# Fitting a minibinder to a bacterial DUF433 protein

How do you cover a surface where oily and charged groups sit side by side? That is the problem posed by our target, a bacterial DUF433 domain-containing protein. Burying its hydrophobic side chains can pay, but any polar group stripped of water along the way needs a new partner.

Here is the target: MALTTTEYKYIQLDERNIPIIAGTTMKVVELITSVKAYGWTPEELHANYPHVSLSKIYSALAYYWDHKEELDAEIQRIDQWAQQMRREAGESPLTRKLREKGYLK

And here is our starting binder, 86 residues long: SKYTLEEAKKEGIEELDLFYELEEVPGLDKKLMKKAFVIAVRILNLLAYLDGNEDDDDDDDDDEEKTEELYEAAEELKEVIEEIVQ

The two are predicted to dock like this:
């Protein structure tokens, strides 16, 4: 896999120009999705992603704010894609069990 | 070989959809729901990456690794959901 460096110490671009946190398989947008959902501080991000050091987390946040419009659009595209794909799955045994117990409609 | 891309995508989509339904259920354990959320975000991003390769010319080595990651994440999310609803 060919990775391209950026101006950000721990942020690299993969073959598709997706920003990846160096030394991990994690995209920058994965951390940002958690910030948008929970408002996590960098320390809370580290507690929930213990394999990502604080230095890497701060670098990802800096990258995000400098590329906010692009990465927000990527997050939106991923959400839209997921909505389109959800109907292709059949009902799992776990889903049926939860419906029978009254957790789901 | 062990699991196809189609099988991994199906499992990931099923568990992700179930997680989103559980987000509407009040009173669930908040720590476990946050753990599930982290796994769900990984699944979502793996699914979106792998869709980009559908009908395209080749990222075969990356696809195999990400297919395994997707299957493993889906199984992990399933286990957390089972703990949530015990």

Every structure and effect I describe comes from computation, with nothing measured at the bench. Each variant is built on, and compared with, the best binder so far, which I call the working design.

## 1. D17W and N45Y

We begin with D17W and N45Y, and predicted affinity increases. On the binder's first helix, Asp17 forms a salt bridge with target Arg86; tryptophan instead lies across Arg86 and the stretch from Ala89 to Pro93. On the second helix, Asn45 hydrogen-bonds to target Lys27. Tyrosine gives that up, keeps contact with Glu30, reaches Val29 and Ile78, and hydrogen-bonds to Thr33. Either ring may help by burying more surface, and both enter the working design.

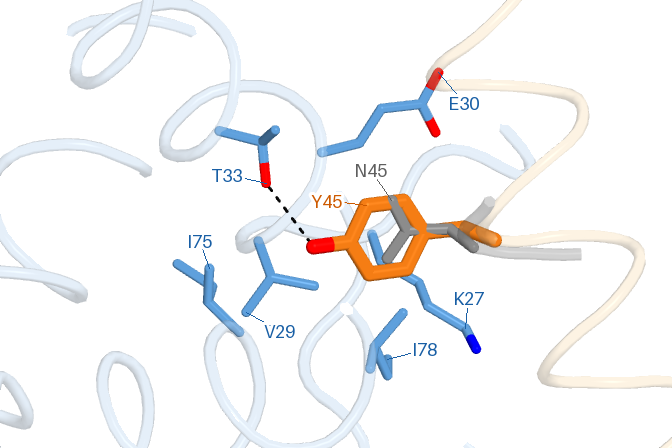
N45Y, with the old side chain gray, the new one orange, and target residues including Lys27, Val29, Thr33 and Ile78 blue. Throughout, dashed lines are the polar contacts of just the one model drawn; some don't hold up in repeat predictions, and the text doesn't count them.

## 2. K34W, V38F and V41L

With K34W, V38F and V41L, the binder comes out far behind in the prediction. The original second-helix residues fit against the target's Glu30, Thr33, Tyr38, Trp40 and Tyr49. Three larger side chains may overcrowd that face, but the variant cannot be placed reliably, so this is conjecture. We keep none.

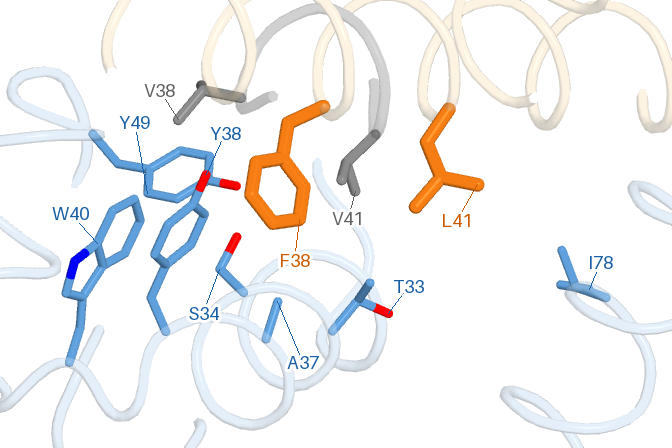
V38F and V41L laid onto the earlier pose, near target Thr33, Trp40 and Tyr49.

## 3. E21K, F37L and K66G

E21K, F37L and K66G leave predicted affinity about the same. Binder Phe37 covers target Thr33, Ser34, Ala37 and Tyr38; in a shifted pose, leucine loses the first two and finds Trp40. Position 21 moves from target Leu94 to Leu104, and Gly66 drops a faint contact with target Thr25. Gains and losses may cancel, and the working design stands.

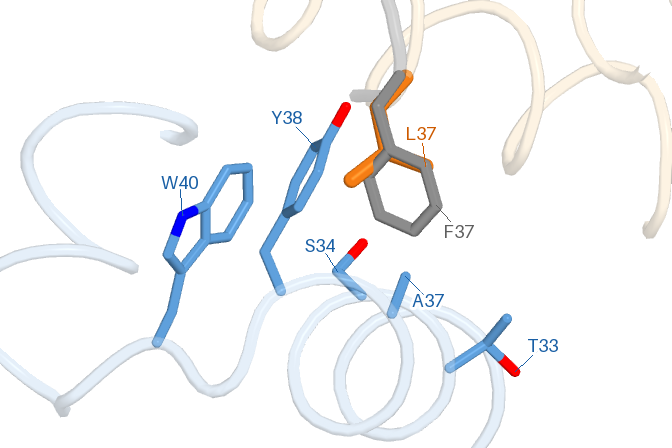
F37L beside target Thr33, Ser34, Ala37, Tyr38 and Trp40.

## 4. L44Y and E54D

Now take L44Y and E54D: predicted affinity is much lower. Binder Leu44 nestles against target Ile78 and Trp81. Tyrosine exchanges Trp81 for Ala82 and hydrogen-bonds to the backbone of Asp79. Binder loop residue 54 makes no lasting contact either way, so I suspect the ring fits poorly despite its new bond. We discard both.

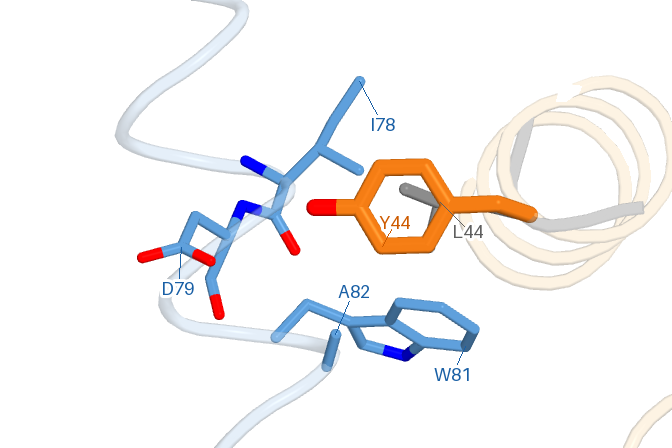
L44Y among target Ile78, Asp79, Trp81 and Ala82.

## 5. K34G, Y49F and E54D

When we combine K34G, Y49F and E54D, predicted affinity decreases. Glycine removes most of binder Lys34's packing against target Tyr38 and Trp40. Binder position 49 loses its hydrogen bonds to target Glu15 and Arg16, turning toward Ile18, Lys27 and Ile78. Either loss could matter, and nothing carries forward.

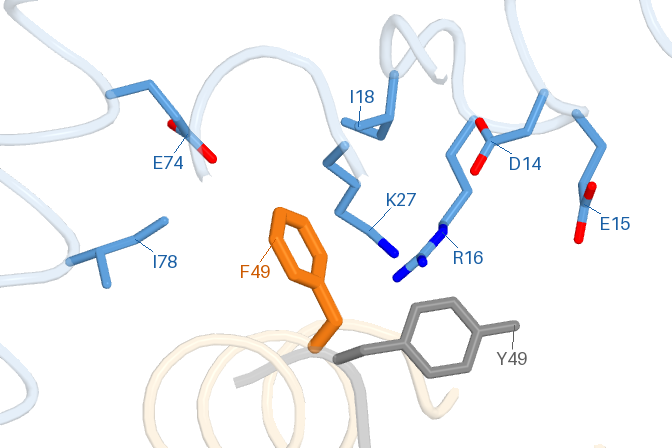
Y49F with target Glu15, Arg16, Ile18, Lys27 and Ile78.

## 6. F37I and D51N

The pair F37I and D51N comes out behind in the prediction. The pose moves, and binder Ile37 touches target Tyr38 and Trp40 while leaving Thr33, Ser34 and Ala37. Binder Asn51 still rests on target Trp81 but lacks aspartate's hydrogen bond, perhaps because a neutral amide is a weaker acceptor. We keep the originals.

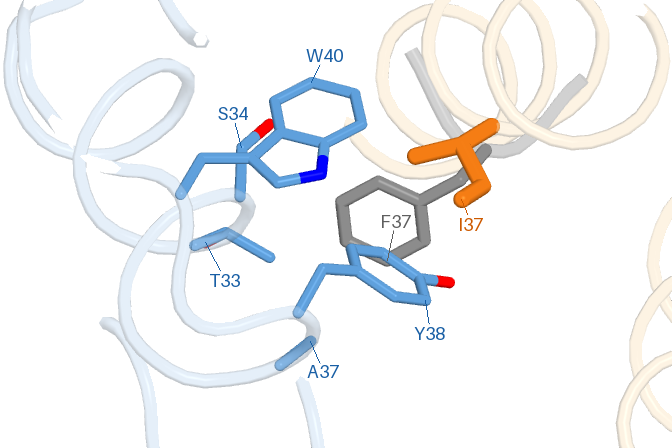
F37I near target Thr33, Ala37, Tyr38 and Trp40.

## 7. K34T, L44F and L47V

After K34T, L44F and L47V, predicted affinity decreases sharply. Binder Thr34 and Val47 retain their predecessors' partners, whereas Phe44, like tyrosine before it, leaves target Trp81 for Ala82. That again suggests a ring is awkward here, although the two smaller residues may contribute. All three are dropped.

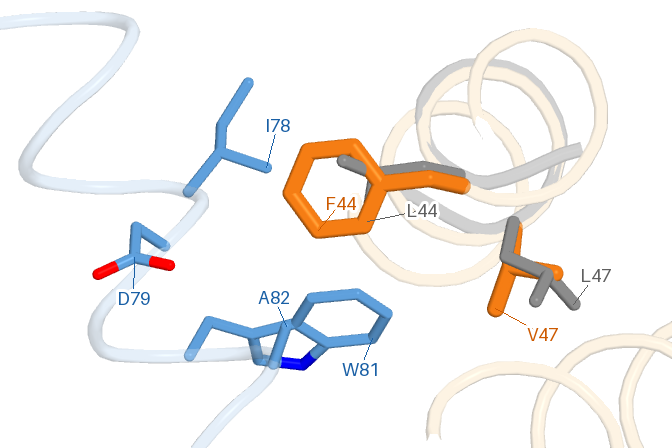
L44F and L47V against target Ile78, Trp81 and Ala82.

## 8. W17Y and V85Q

For W17Y with V85Q, predicted affinity is lower. The binder repositions, and Tyr17 leaves the target's Ala89 to Pro93 stretch to hydrogen-bond with Asp79. Binder Gln85 picks up target Leu94. The new bonds may not repay the lost packing, so we stay put.

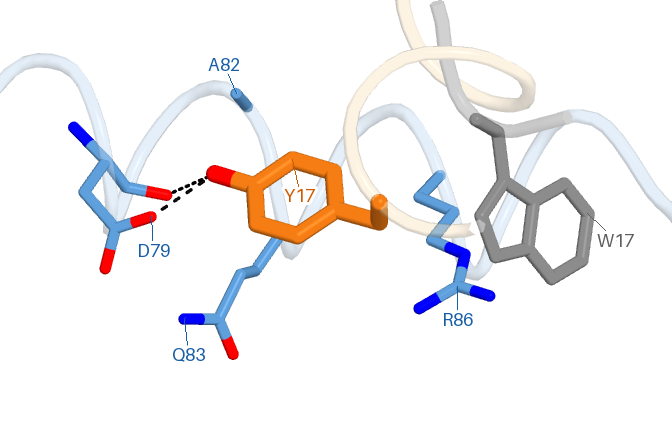
W17Y, with the old binder laid onto the new pose, near target Asp79, Ala82, Gln83 and Arg86.

## 9. L44D and E54Q

L44D and E54Q put the variant far behind in the prediction. Binder Asp44 only grazes target Ile78, Trp81 and Ala82, while binder residue 54 remains unengaged. A short, charged side chain probably sacrifices leucine's hydrophobic packing and resists losing its water. Neither mutation stays.

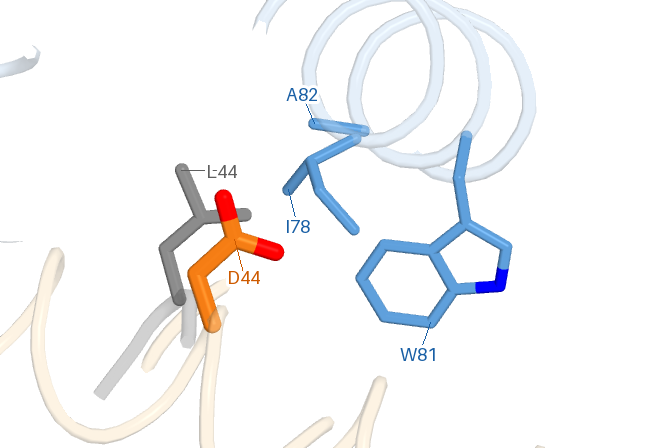
L44D facing target Ile78, Trp81 and Ala82.

## 10. W17D, E21V and Y45F

Introduce W17D, E21V and Y45F, and predicted affinity decreases. Binder Phe45 preserves the ring's packing but has no hydroxyl for target Thr33. Asp17 trades broad contact for its old salt bridge to target Arg86, and position 21 moves from target Leu94 to Thr95. We cannot separate these effects, and we adopt none.

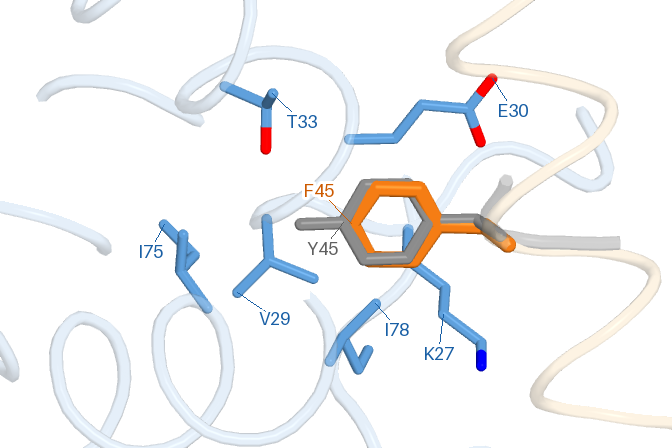
Y45F amid target Val29, Glu30, Thr33 and Ile78.

## 11. W17D, Y45F and D51L

Here W17D and Y45F accompany D51L, and predicted affinity is far lower. The bond to target Thr33 disappears again, binder Asp17 merely brushes target Arg86, and binder Leu51 cannot hydrogen-bond to target Trp81. These polar losses plausibly add up. The working design is unchanged.

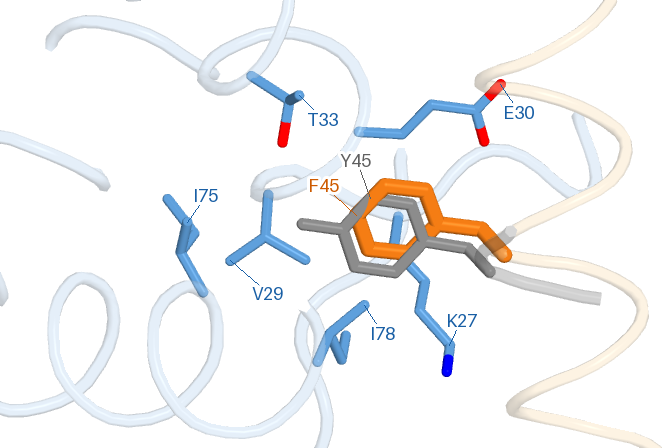
Y45F with target Lys27, Val29, Glu30 and Thr33.

## 12. E21D, D62L and V85E

The variant carrying E21D, D62L and V85E comes out behind in the prediction. Binder Asp21 and Glu85 form salt bridges with target Arg86 and Lys97, respectively, and Leu62 removes a negative charge near target Glu15. That all sounds favorable. The pose does shift, and binder Tyr49 loses its bond to Glu15, but the contacts offer no clear explanation. We set these aside.

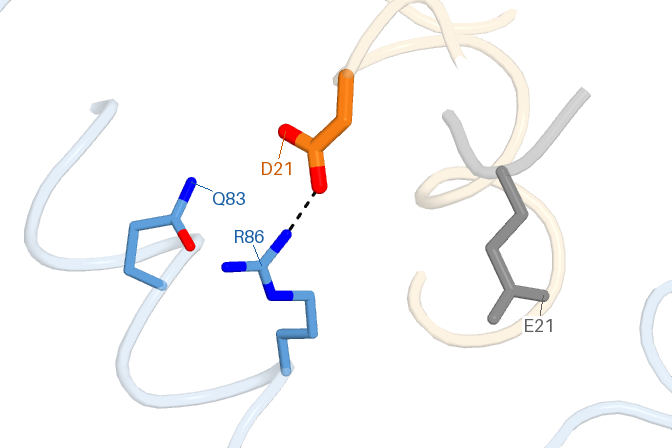
E21D, with the old binder laid onto the new pose, beside target Gln83 and Arg86.

## 13. V25T, N53H and K66Y

With V25T, N53H and K66Y, the binder comes out ahead in the prediction. On its third helix, Lys66 hardly reaches the target, whereas tyrosine hydrogen-bonds to target Asp14 and leans on Arg16. Binder His53 also settles against that arginine, which asparagine only skims. Rings suit arginine's flat, charged end, so both may help; binder Thr25 has no steady partner. Meanwhile, binder Tyr49 switches its hydrogen bond from target Glu15 to Glu74 and gains Ile18 and Ile78. All three mutations join the working design.

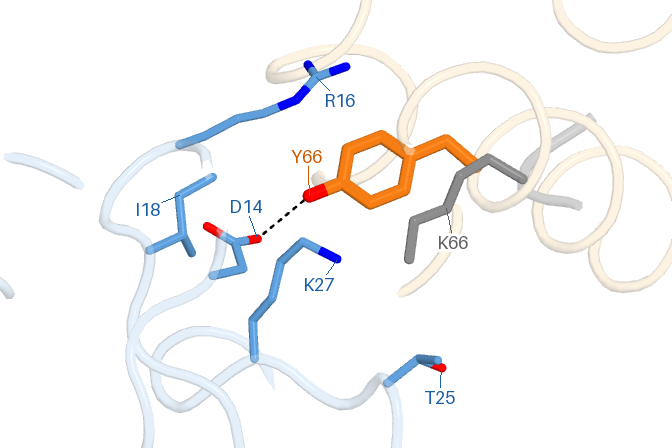
K66Y near target Asp14, Arg16 and Thr25.

## 14. L22P and Y45Q

L22P and Y45Q bring a large decrease in predicted affinity. No trustworthy pose emerges, so we can only reason from chemistry. Binder Leu22 has no stable target contact, but proline could disrupt its helix, and glutamine removes the ring lying against target Val29, Glu30 and Ile78. We keep neither.

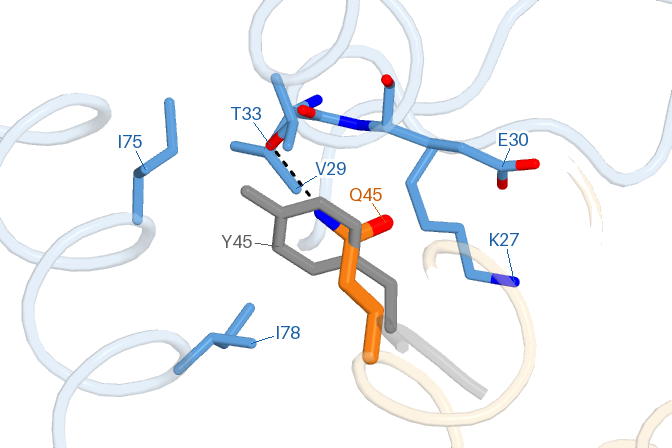
Y45Q shown with target Val29, Glu30, Thr33 and Ile78.

## 15. W17N and Y45N

Given W17N and Y45N, predicted affinity is lower. In the working design, Trp17 now lies on target Met85 and Arg86. Both asparagines make only glancing contact, the pose changes, and binder Ala48 loses target Ile78 and Trp81. Small amides apparently cannot fill the same space, so the rings stay.

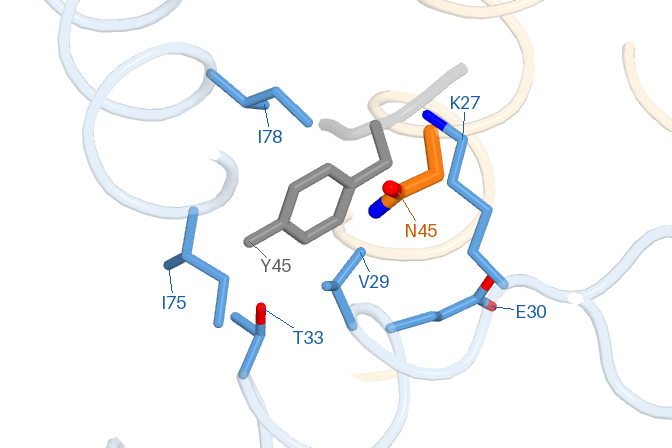
Y45N among target Lys27, Val29, Glu30 and Ile78.

## 16. W17N and F37H

Pair W17N with F37H, and the prediction is roughly level. Binder Asn17 retains target Arg86, His37 covers less surface but hydrogen-bonds to target Tyr38, and binder Glu21 gains a salt bridge to target Arg99. Trp17 thus seems replaceable in this setting, which points toward Tyr45 as the previous variant's main loss. The working design stands.

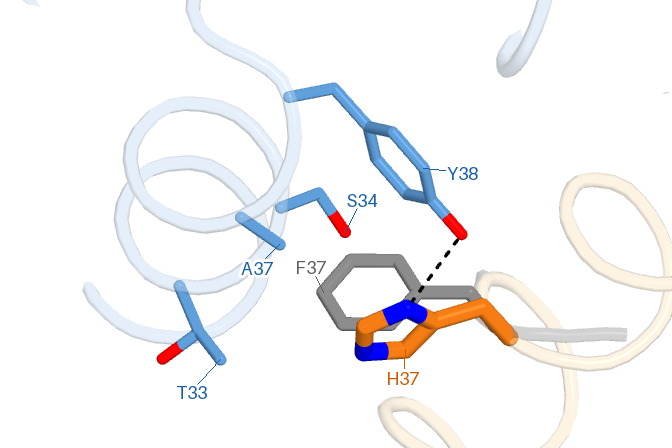
F37H beside target Thr33, Ser34, Ala37 and Tyr38.

## What this target wants

The best design is variant 13, carrying D17W, V25T, N45Y, N53H and K66Y. Its predicted affinity is far higher than the starting binder's, and its interface is modelled with confidence.

Here is its sequence: SKYTLEEAKKEGIEELWLFYELEETPGLDKKLMKKAFVIAVRILYLLAYLDGHEDDDDDDDDDEEYTEELYEAAEELKEVIEEIVQ

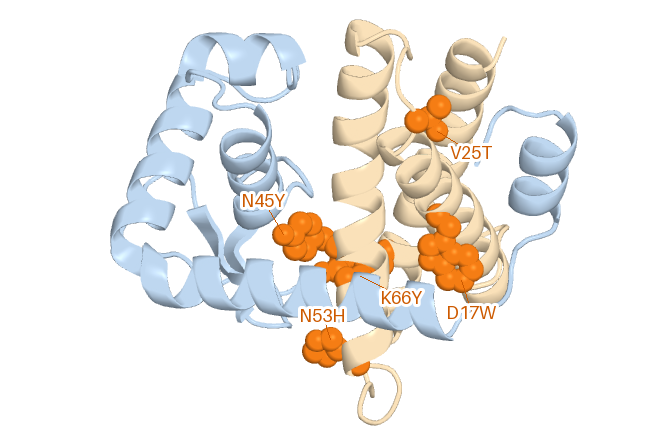
The final complex, with the target pale blue, the binder pale orange, and side chains that differ from the start as orange spheres.

The predictions favor an interface centered on the binder's second helix, though mutations always come in groups, so individual roles are inferred. Position 44 prefers leucine against target Ile78 and Trp81. Position 45 prefers tyrosine, with a ring for packing and a hydroxyl for target Thr33. Binder Tyr49 and Asp51 add hydrogen bonds, and rings at 53 and 66 appear to suit target Arg16. Binder positions 17 and 37 accept large aromatics but allow some alternatives.

The predictions discourage a ring or negative charge at 44, stripping the ring or hydroxyl from 45, enlarging 34, 38 and 41 together, and probably proline within the first helix. They favor close packing supported by well-placed hydrogen bonds over simply adding salt bridges.